# Nanobody changes against a DNA alkylation repair protein

Target, a DNA alkylation repair protein from Bacillota: MDKYNKMRILFEQYSNSEKAREMSKYMRNMFKFYGIPTPIRKSLYKDFLKEEKQSKQVDWNFLNQCFQDEHREFQYLVYDYLIKLNKFLSYEDISKIENYIRNKQWWDTIDFFDQELEPLG

Starting nanobody, numbered sequentially along the chain: QVQLQESGGGLVQAGGSLRLSCAASGNTDSIDLMGWYRQAPGKEREFVAAITRDGTTAYADSVKGRFTISRDNAKNTVYLQMNSLKPEDTAVYYCASQAGRYWGQGTQVTVSS

Predicted complex (target, then binder):
């Protein structure tokens, strides 16, 4: 089973429909959620991100699969992944990150673009 | 290199209560998320509840309002207070850490009608 599907199953196990509705309402129903609070969400993939950093390269296929998922928690995972592995981003990767930002229009990802990509270039 | 030890399982009548405990030992400095899963005969293992070091909790819809998870960080122990138990809560309850990287041996909870 690939990394995306393993993570999806894990997120589904921790889903909470009441929390999902509250989070979606807070975001004016613009996004779906599994309903996983941030401290728990980050703990679920902490070891995974550590292992990914040890590979010293970004898995763009995995990130694209996560980004296409409709649940906001996967968008937060893409953001956290890129922050964790920011040292392995190249100048050529900027267009991929810009594509993520344009498609979702998220303030958190805009902050990432300004903060993490400026040193590259 | 984390060991998890559950305790507190048993037989109880519907409507009753039980309190499960799970003590973590070994290399516990890296443990943040601890929680409970359960497996009933003929069913897949399912999530029950989890808690982080800072006290953030999550519950499966089926147990919300009836079960309460808590932890004592000094003892590296989590507790599951199970109230208003139903026969469908009958299962082996497993303690888990790090999103299921470490598992205990399980403790049987049986709720009779």
């Amino acid at each position: 089973m690939d990394k995306y599907n393993k993570m999806r199953i894990l997120f589904e196990q921790y889903s909470n429909s009441e929390k999902a509705r509250e989070m979606s309402k807070y975001m004016r129903n613009m996004f779906k959620f599994y309903g996983i609070p941030t401290p728990i969400r980050k703990s679920l993939y902490k070891d995974f991100l550590k292992e990914e950093k040890q590979s010293k390269q970004v898995d763009w296929n995995f990130l694209n699969q996560c980004f296409q998922d409709e649940h906001r928690e996967f968008q937060y995972l893409v953001y956290d992944y890129l922050i964790k592995l920011n040292k392995f981003l190249s100048y050529e990767d900027i267009s991929k990150i810009e594509n993520y930002i344009r498609n979702k229009q998220w303030w958190d990802t805009i902050d990432f673009f300004d903060q993490e990509l400026e040193p590259l270039g | 290199q984390v060991q998890l030890q559950e305790s507190g399982g048993g037989l109880v009548q519907a409507g009753g209560s039980l309190r499960l405990s799970c003590a973590a030992s070994g290399n516990t400095d890296s443990i943040d998320l601890m929680g409970w899963y359960r497996q009933a005969p003929g069913k897949e293992r399912e999530f029950v509840a989890a808690i982080t070091r800072d006290g953030t909790t999550a519950y499966a819809d089926s147990v919300k309002g009836r079960f309460t998870i808590s932890r004592d960080n000094a003892k590296n122990t989590v507790y599951l207070q199970m109230n208003s138990l139903k026969p469908e809560d009958t299962a082996v309850y497993y303690c888990a850490s790090q999103a299921g990287r470490y598992w205990g041996q399980g403790t049987q909870v049986t709720v009779s009608s």

All structures and binding effects here, however plausible, are computed predictions rather than measurements.

## L33S/Q98N

Is L33S/Q98N enhancing, neutral or detrimental to affinity, with the starting nanobody as the baseline?

Prediction: Detrimental. In the baseline, L33 of CDR1 packs against target Y14, I40, S43 and L44, while Q98 of CDR3 hydrogen-bonds to target D47. Serine may leave that largely hydrophobic patch uncovered, but the candidate has no reliable pose to confirm this.

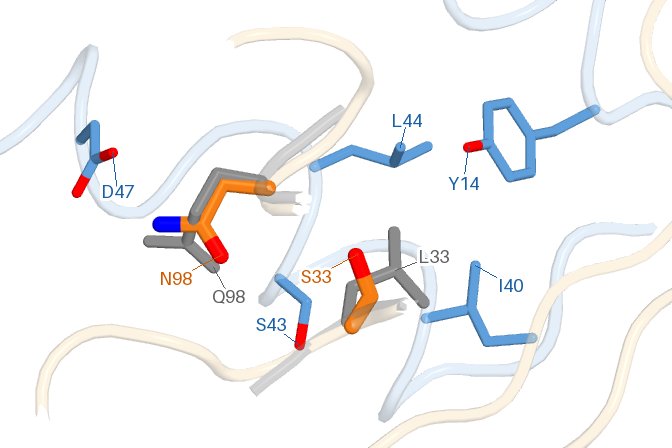
L33S/Q98N overlaid on the baseline pose, with old side chains gray, new ones orange, and target Y14, I40, S43, L44 and D47 blue. In every panel, a dashed line is a polar contact in that particular model; the description keeps to bonds found in a majority of the models.

## S30G/L33F

Can the S30G/L33F candidate out-bind the baseline?

Prediction: No, it falls short. Binder S30, in CDR1, only grazes target K46. Phenylalanine keeps position 33 hydrophobic, though its rigid ring may fit poorly where leucine sits. The binding geometry is uncertain, and neither change is tested alone.

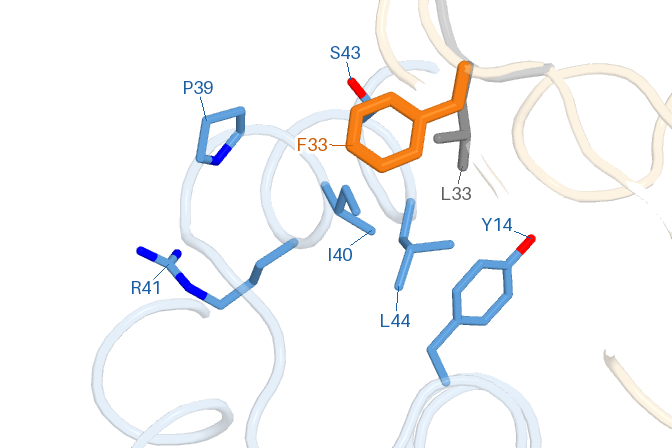
L33F overlaid on the baseline pose near target Y14, I40, S43 and L44.

## D32Y/R101Y

With D32Y/R101Y in the binder, is the complex more or less stable?

Prediction: Less stable. D32 in CDR1 hydrogen-bonds to target S43, and R101 in CDR3 forms a salt bridge with target D47. The tyrosines remove both charges, and no dependable pose shows what they offer instead.

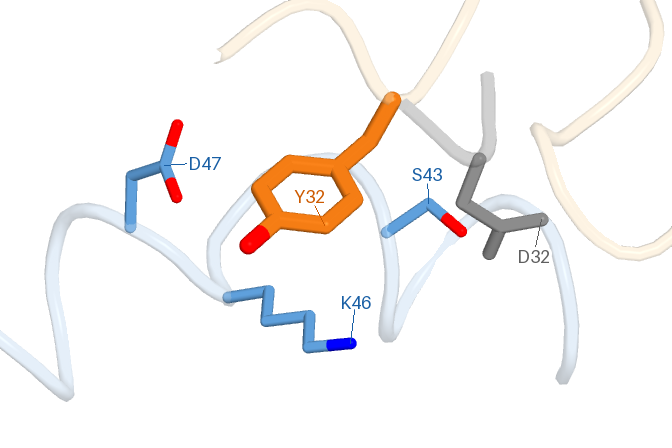
D32Y beside target S43, K46 and D47.

## D32P/T57R

True or false: D32P/T57R costs the binder some of its binding.

Prediction: True, binding is lost. Proline's side chain cannot reproduce D32's hydrogen bond to target S43. Arginine adds bulk and charge in CDR2, where T57 only brushes target P37 and I40. Either could matter, as the candidate's placement is unresolved.

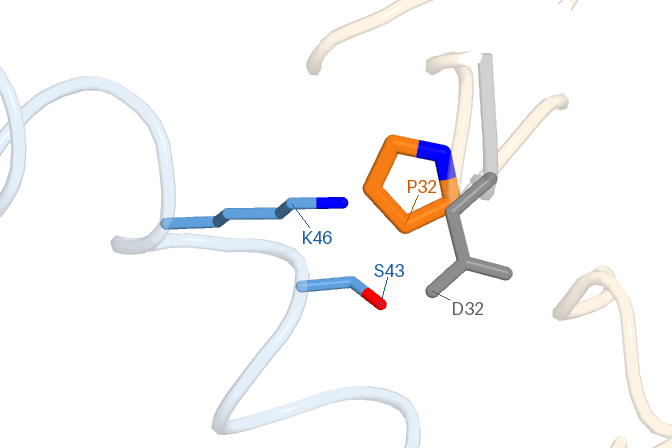
D32P overlaid on the baseline pose near target S43 and K46.

## D32N/R101D

Does D32N/R101D make a stronger or weaker binder?

Prediction: Weaker. Asparagine could in principle keep the bond to target S43, but aspartate at binder position 101 puts a negative charge where arginine pairs with target D47. Repulsion is plausible, though no trustworthy pose supports it.

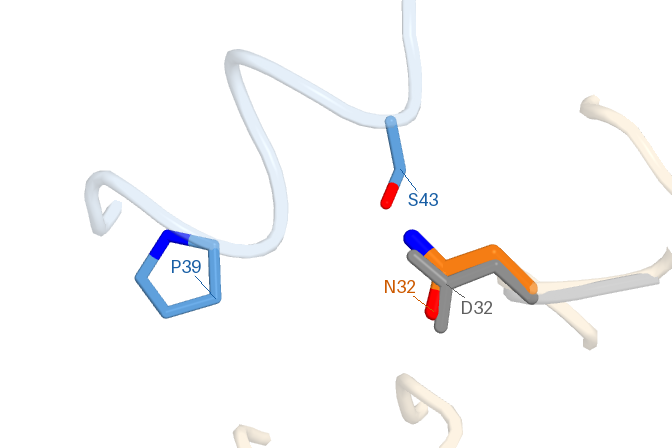
D32N overlaid on the baseline pose near target P39 and S43.

## A50Q/T57S/Y59L

Should we expect A50Q/T57S/Y59L to boost binding?

Prediction: No, expect a decline. All three changes lie in CDR2. A50 lightly touches target Y14 and I40, T57 is similarly marginal, and Y59 bonds to target N16 through backbone atoms. Glutamine may crowd the interface, but the modelled complex is too uncertain to say.

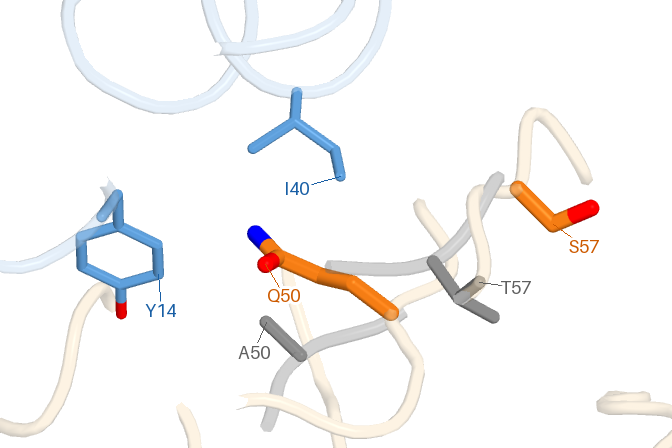
A50Q/T57S near target Y14 and I40.

## S30L/A99L

Is the effect of S30L/A99L on affinity enhancing, neutral or detrimental?

Prediction: Detrimental. Binder S30 makes little contact, whereas A99 in CDR3 rests against target L10 and L44. Leucine suits those partners chemically, but may compete for room with binder L33, which also touches L44. No convincing pose emerges.

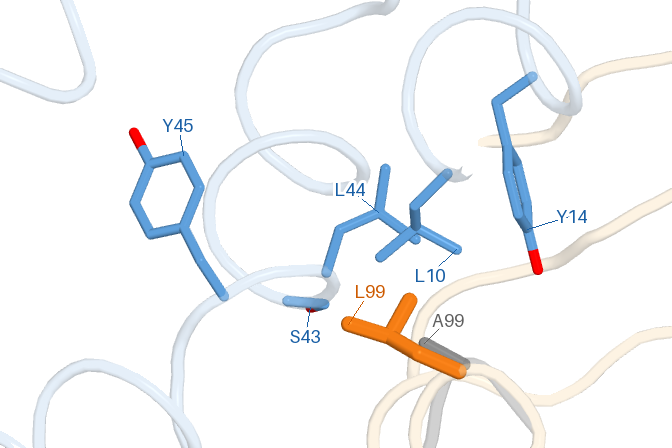
A99L overlaid on the baseline pose near target L10, Y14 and L44.

## A50R/Q98Y

Can A50R/Q98Y bind more tightly than the baseline?

Prediction: No, it falls short. A long, charged arginine replaces the small alanine near target Y14 and I40, and a ring replaces the amide that bonds to target D47. Crowding is conceivable at either site, although the new contacts cannot be established.

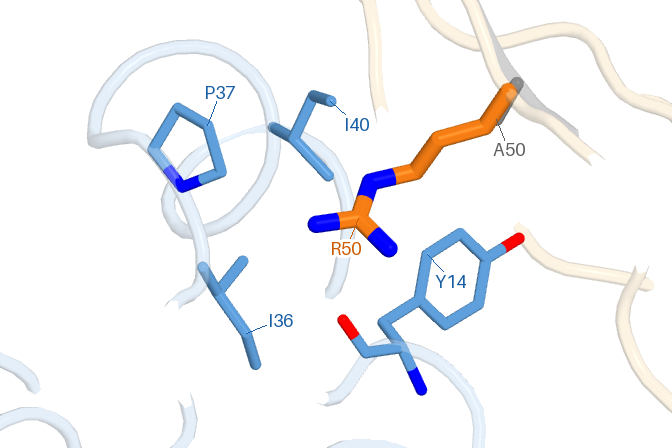
A50R overlaid on the baseline pose near target Y14, I36, P37 and I40.

## T56I/Y59T

If T56I/Y59T goes into the binder, is the complex more or less stable?

Prediction: Less stable. T56 in CDR2 lies against target P39 and I40, which isoleucine might seem to suit, and threonine could retain Y59's backbone bond to target N16. The old contacts do not explain the loss, and the new pose is unreliable.

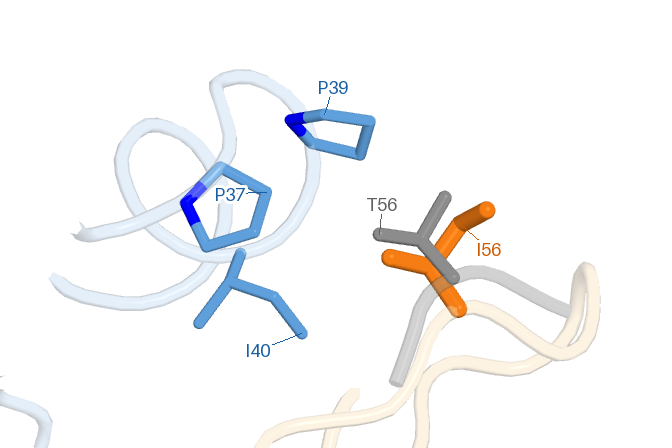
T56I beside target P37, P39 and I40.

## Q98N/R101Y

True or false: Q98N/R101Y costs the binder some affinity.

Prediction: False; it gains binding. Binder N98 keeps the hydrogen bond to target D47 and also packs against it. Y101 trades the salt bridge for packing on target D47 and E51, plus a hydrogen bond to E51. Neutral polar groups seem to suit this acidic stretch. Elsewhere, binder A50 gains packing on target Y14 while Y37 loses it.

Each change appeared earlier in a losing candidate, so context matters. The pair joins the baseline.

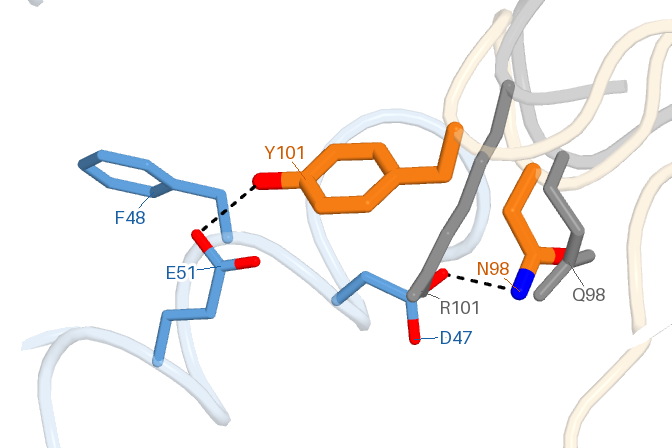
Q98N/R101Y beside target D47, F48 and E51.

## N98E/Y101L

Is the binder stronger or weaker with N98E/Y101L?

Prediction: Much weaker. Glutamate brings negative charge toward target D47, and leucine cannot make tyrosine's hydrogen bond to target E51. Both look ill matched to an acidic surface, though no credible pose is available to check.

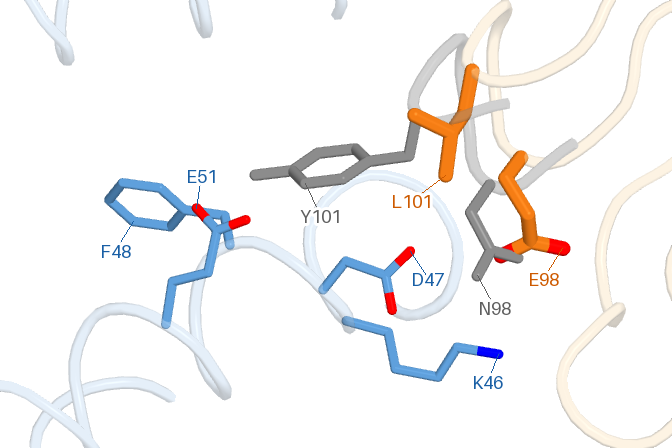
N98E/Y101L near target K46, D47, F48 and E51.

## T52V/A58K

Should we expect a boost in binding from T52V/A58K?

Prediction: No, expect a decline. In CDR2, V52 preserves threonine's packing on target P39 and I40. K58 keeps alanine's contact with target Y14 and adds a hydrogen bond to the backbone of target S15.

However, binder T56 loses its packing on target P37 and P39, and binder D32 exchanges its bond to S43 for a salt bridge with K46. The lost packing may outweigh the new bonds.

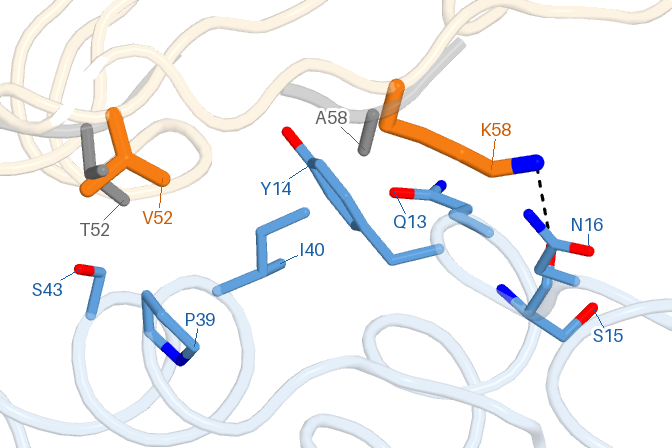
T52V/A58K near target Y14, S15, P39 and I40.

## A58L/Y59D

How should A58L/Y59D be classified for affinity: enhancing, neutral or detrimental?

Prediction: Enhancing. Where binder A58 packs only on target Y14, leucine also reaches N16, K19, P37 and I40, apparently filling a hollow. Y59 has no steady contact in this baseline, whereas D59 makes both backbone and side-chain hydrogen bonds to target N16.

In the framework, Y37 regains target Y14 and D61 bonds to target S17, although binder A50 and Y101 lose their packing. Both changes are carried forward and share the credit.

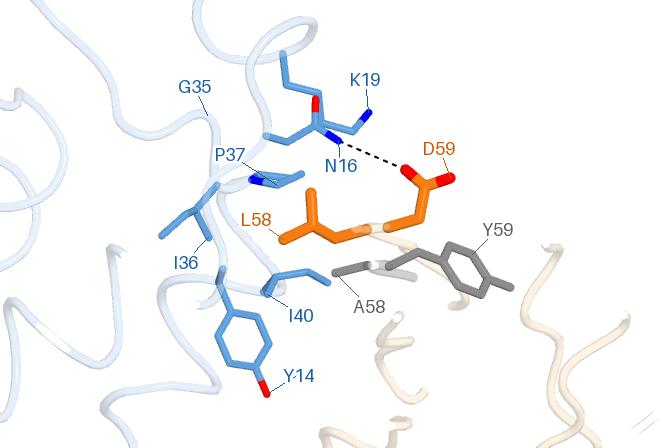
A58L/Y59D among target Y14, N16, K19, P37 and I40.

## L33N/T57Y

Can the L33N/T57Y candidate out-bind the baseline?

Prediction: No, it falls far short. Binder N33 hydrogen-bonds to target S43 but gives up leucine's packing on Y14, I40 and L44, and binder D32 loses its own bond to S43. Y57, like threonine, only skims target K19, P37 and I40. Uncovering the hydrophobic patch is the likely cost.

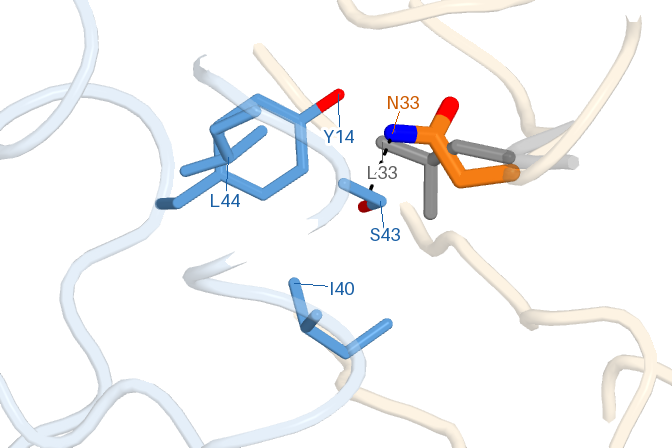
L33N facing target Y14, I40, S43 and L44.

## L33N/T57Y/A99M

With L33N/T57Y/A99M in the binder, is the complex more or less stable?

Prediction: More stable. Binder A99 touches only target L10, but methionine reaches Y14, I40, S43 and L44, the very patch that L33 vacates. N33 bonds to target S43, and Y57 gains a backbone hydrogen bond to target K19. Binder D32 moves from S43 to a salt bridge with K46, while F47 and T52 shed some packing.

Only A99M separates this candidate from the previous one, so it accounts for the predicted rescue, probably by covering the patch from CDR3. All three changes are kept.

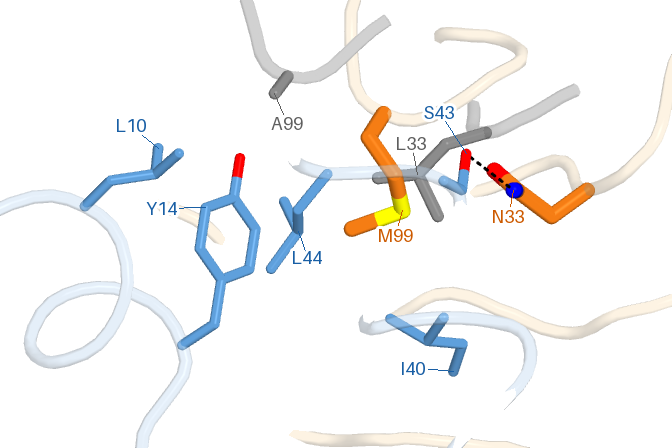
A99M/L33N near target L10, Y14, I40, S43 and L44.

## L58P/N98Y

True or false: L58P/N98Y weakens binding to the target.

Prediction: True, a great deal is lost. Binder L58 nestles among target Y14, N16, K19, P37 and I40, whereas N98 now only grazes target S43. Proline's shorter reach and constrained backbone make it the likelier cause, but the changes are not separated and the pose is unresolved.

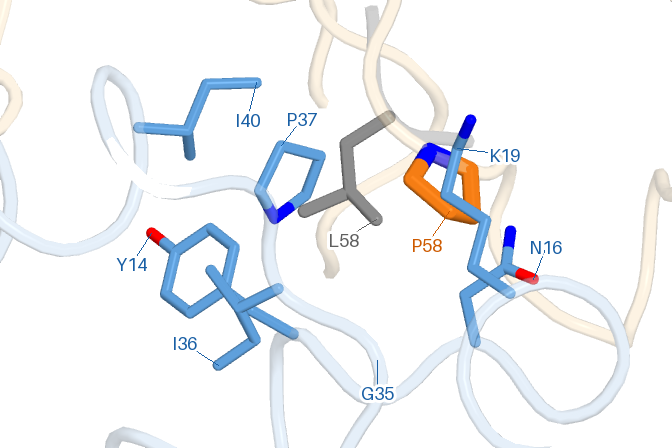
L58P overlaid on the baseline pose near target Y14, N16, K19, P37 and I40.

## What the predictions favor

The best design carries L33N/T57Y/A58L/Y59D/Q98N/A99M/R101Y. It is predicted to bind far better than the starting nanobody, with a confidently modelled interface.

Final sequence: QVQLQESGGGLVQAGGSLRLSCAASGNTDSIDNMGWYRQAPGKEREFVAAITRDGTYLDADSVKGRFTISRDNAKNTVYLQMNSLKPEDTAVYYCASNMGYYWGQGTQVTVSS

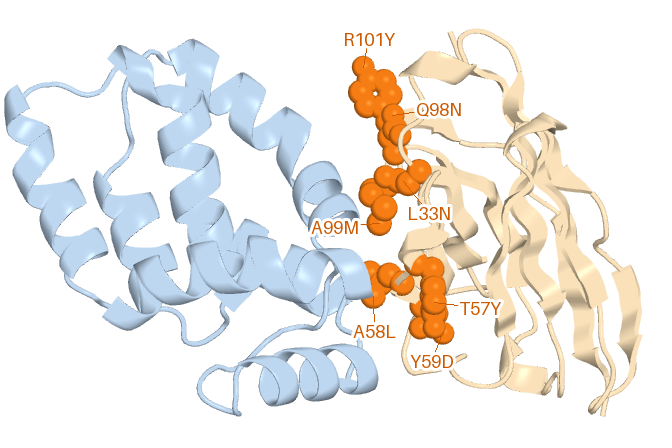
The final complex, with the target pale blue, the binder pale orange and side chains that differ from the start as orange spheres.

The predictions favor hydrophobic cover over target Y14, I40 and L44. Binder M99 supplies it, with L58 packing alongside on Y14 and I40 and the framework aromatics Y37 and F47 against Y14. Threonines at binder positions 52 and 56 cover target P39, with T56 also reaching P37.

Around this core, they favor polar partners: binder D32 for target K46, N33 for S43, D59 for N16 and D61 for S17. Neutral polar residues at binder positions 98 and 101 help as a pair, though neither keeps a steady contact in the final model.

They disfavor a polar residue at binder position 33 unless another side chain covers the patch, as well as acidic residues facing target D47, large residues at binder position 50, and proline at 32 or 58. These cautions come from combined changes, mostly with uncertain poses, so they remain tentative.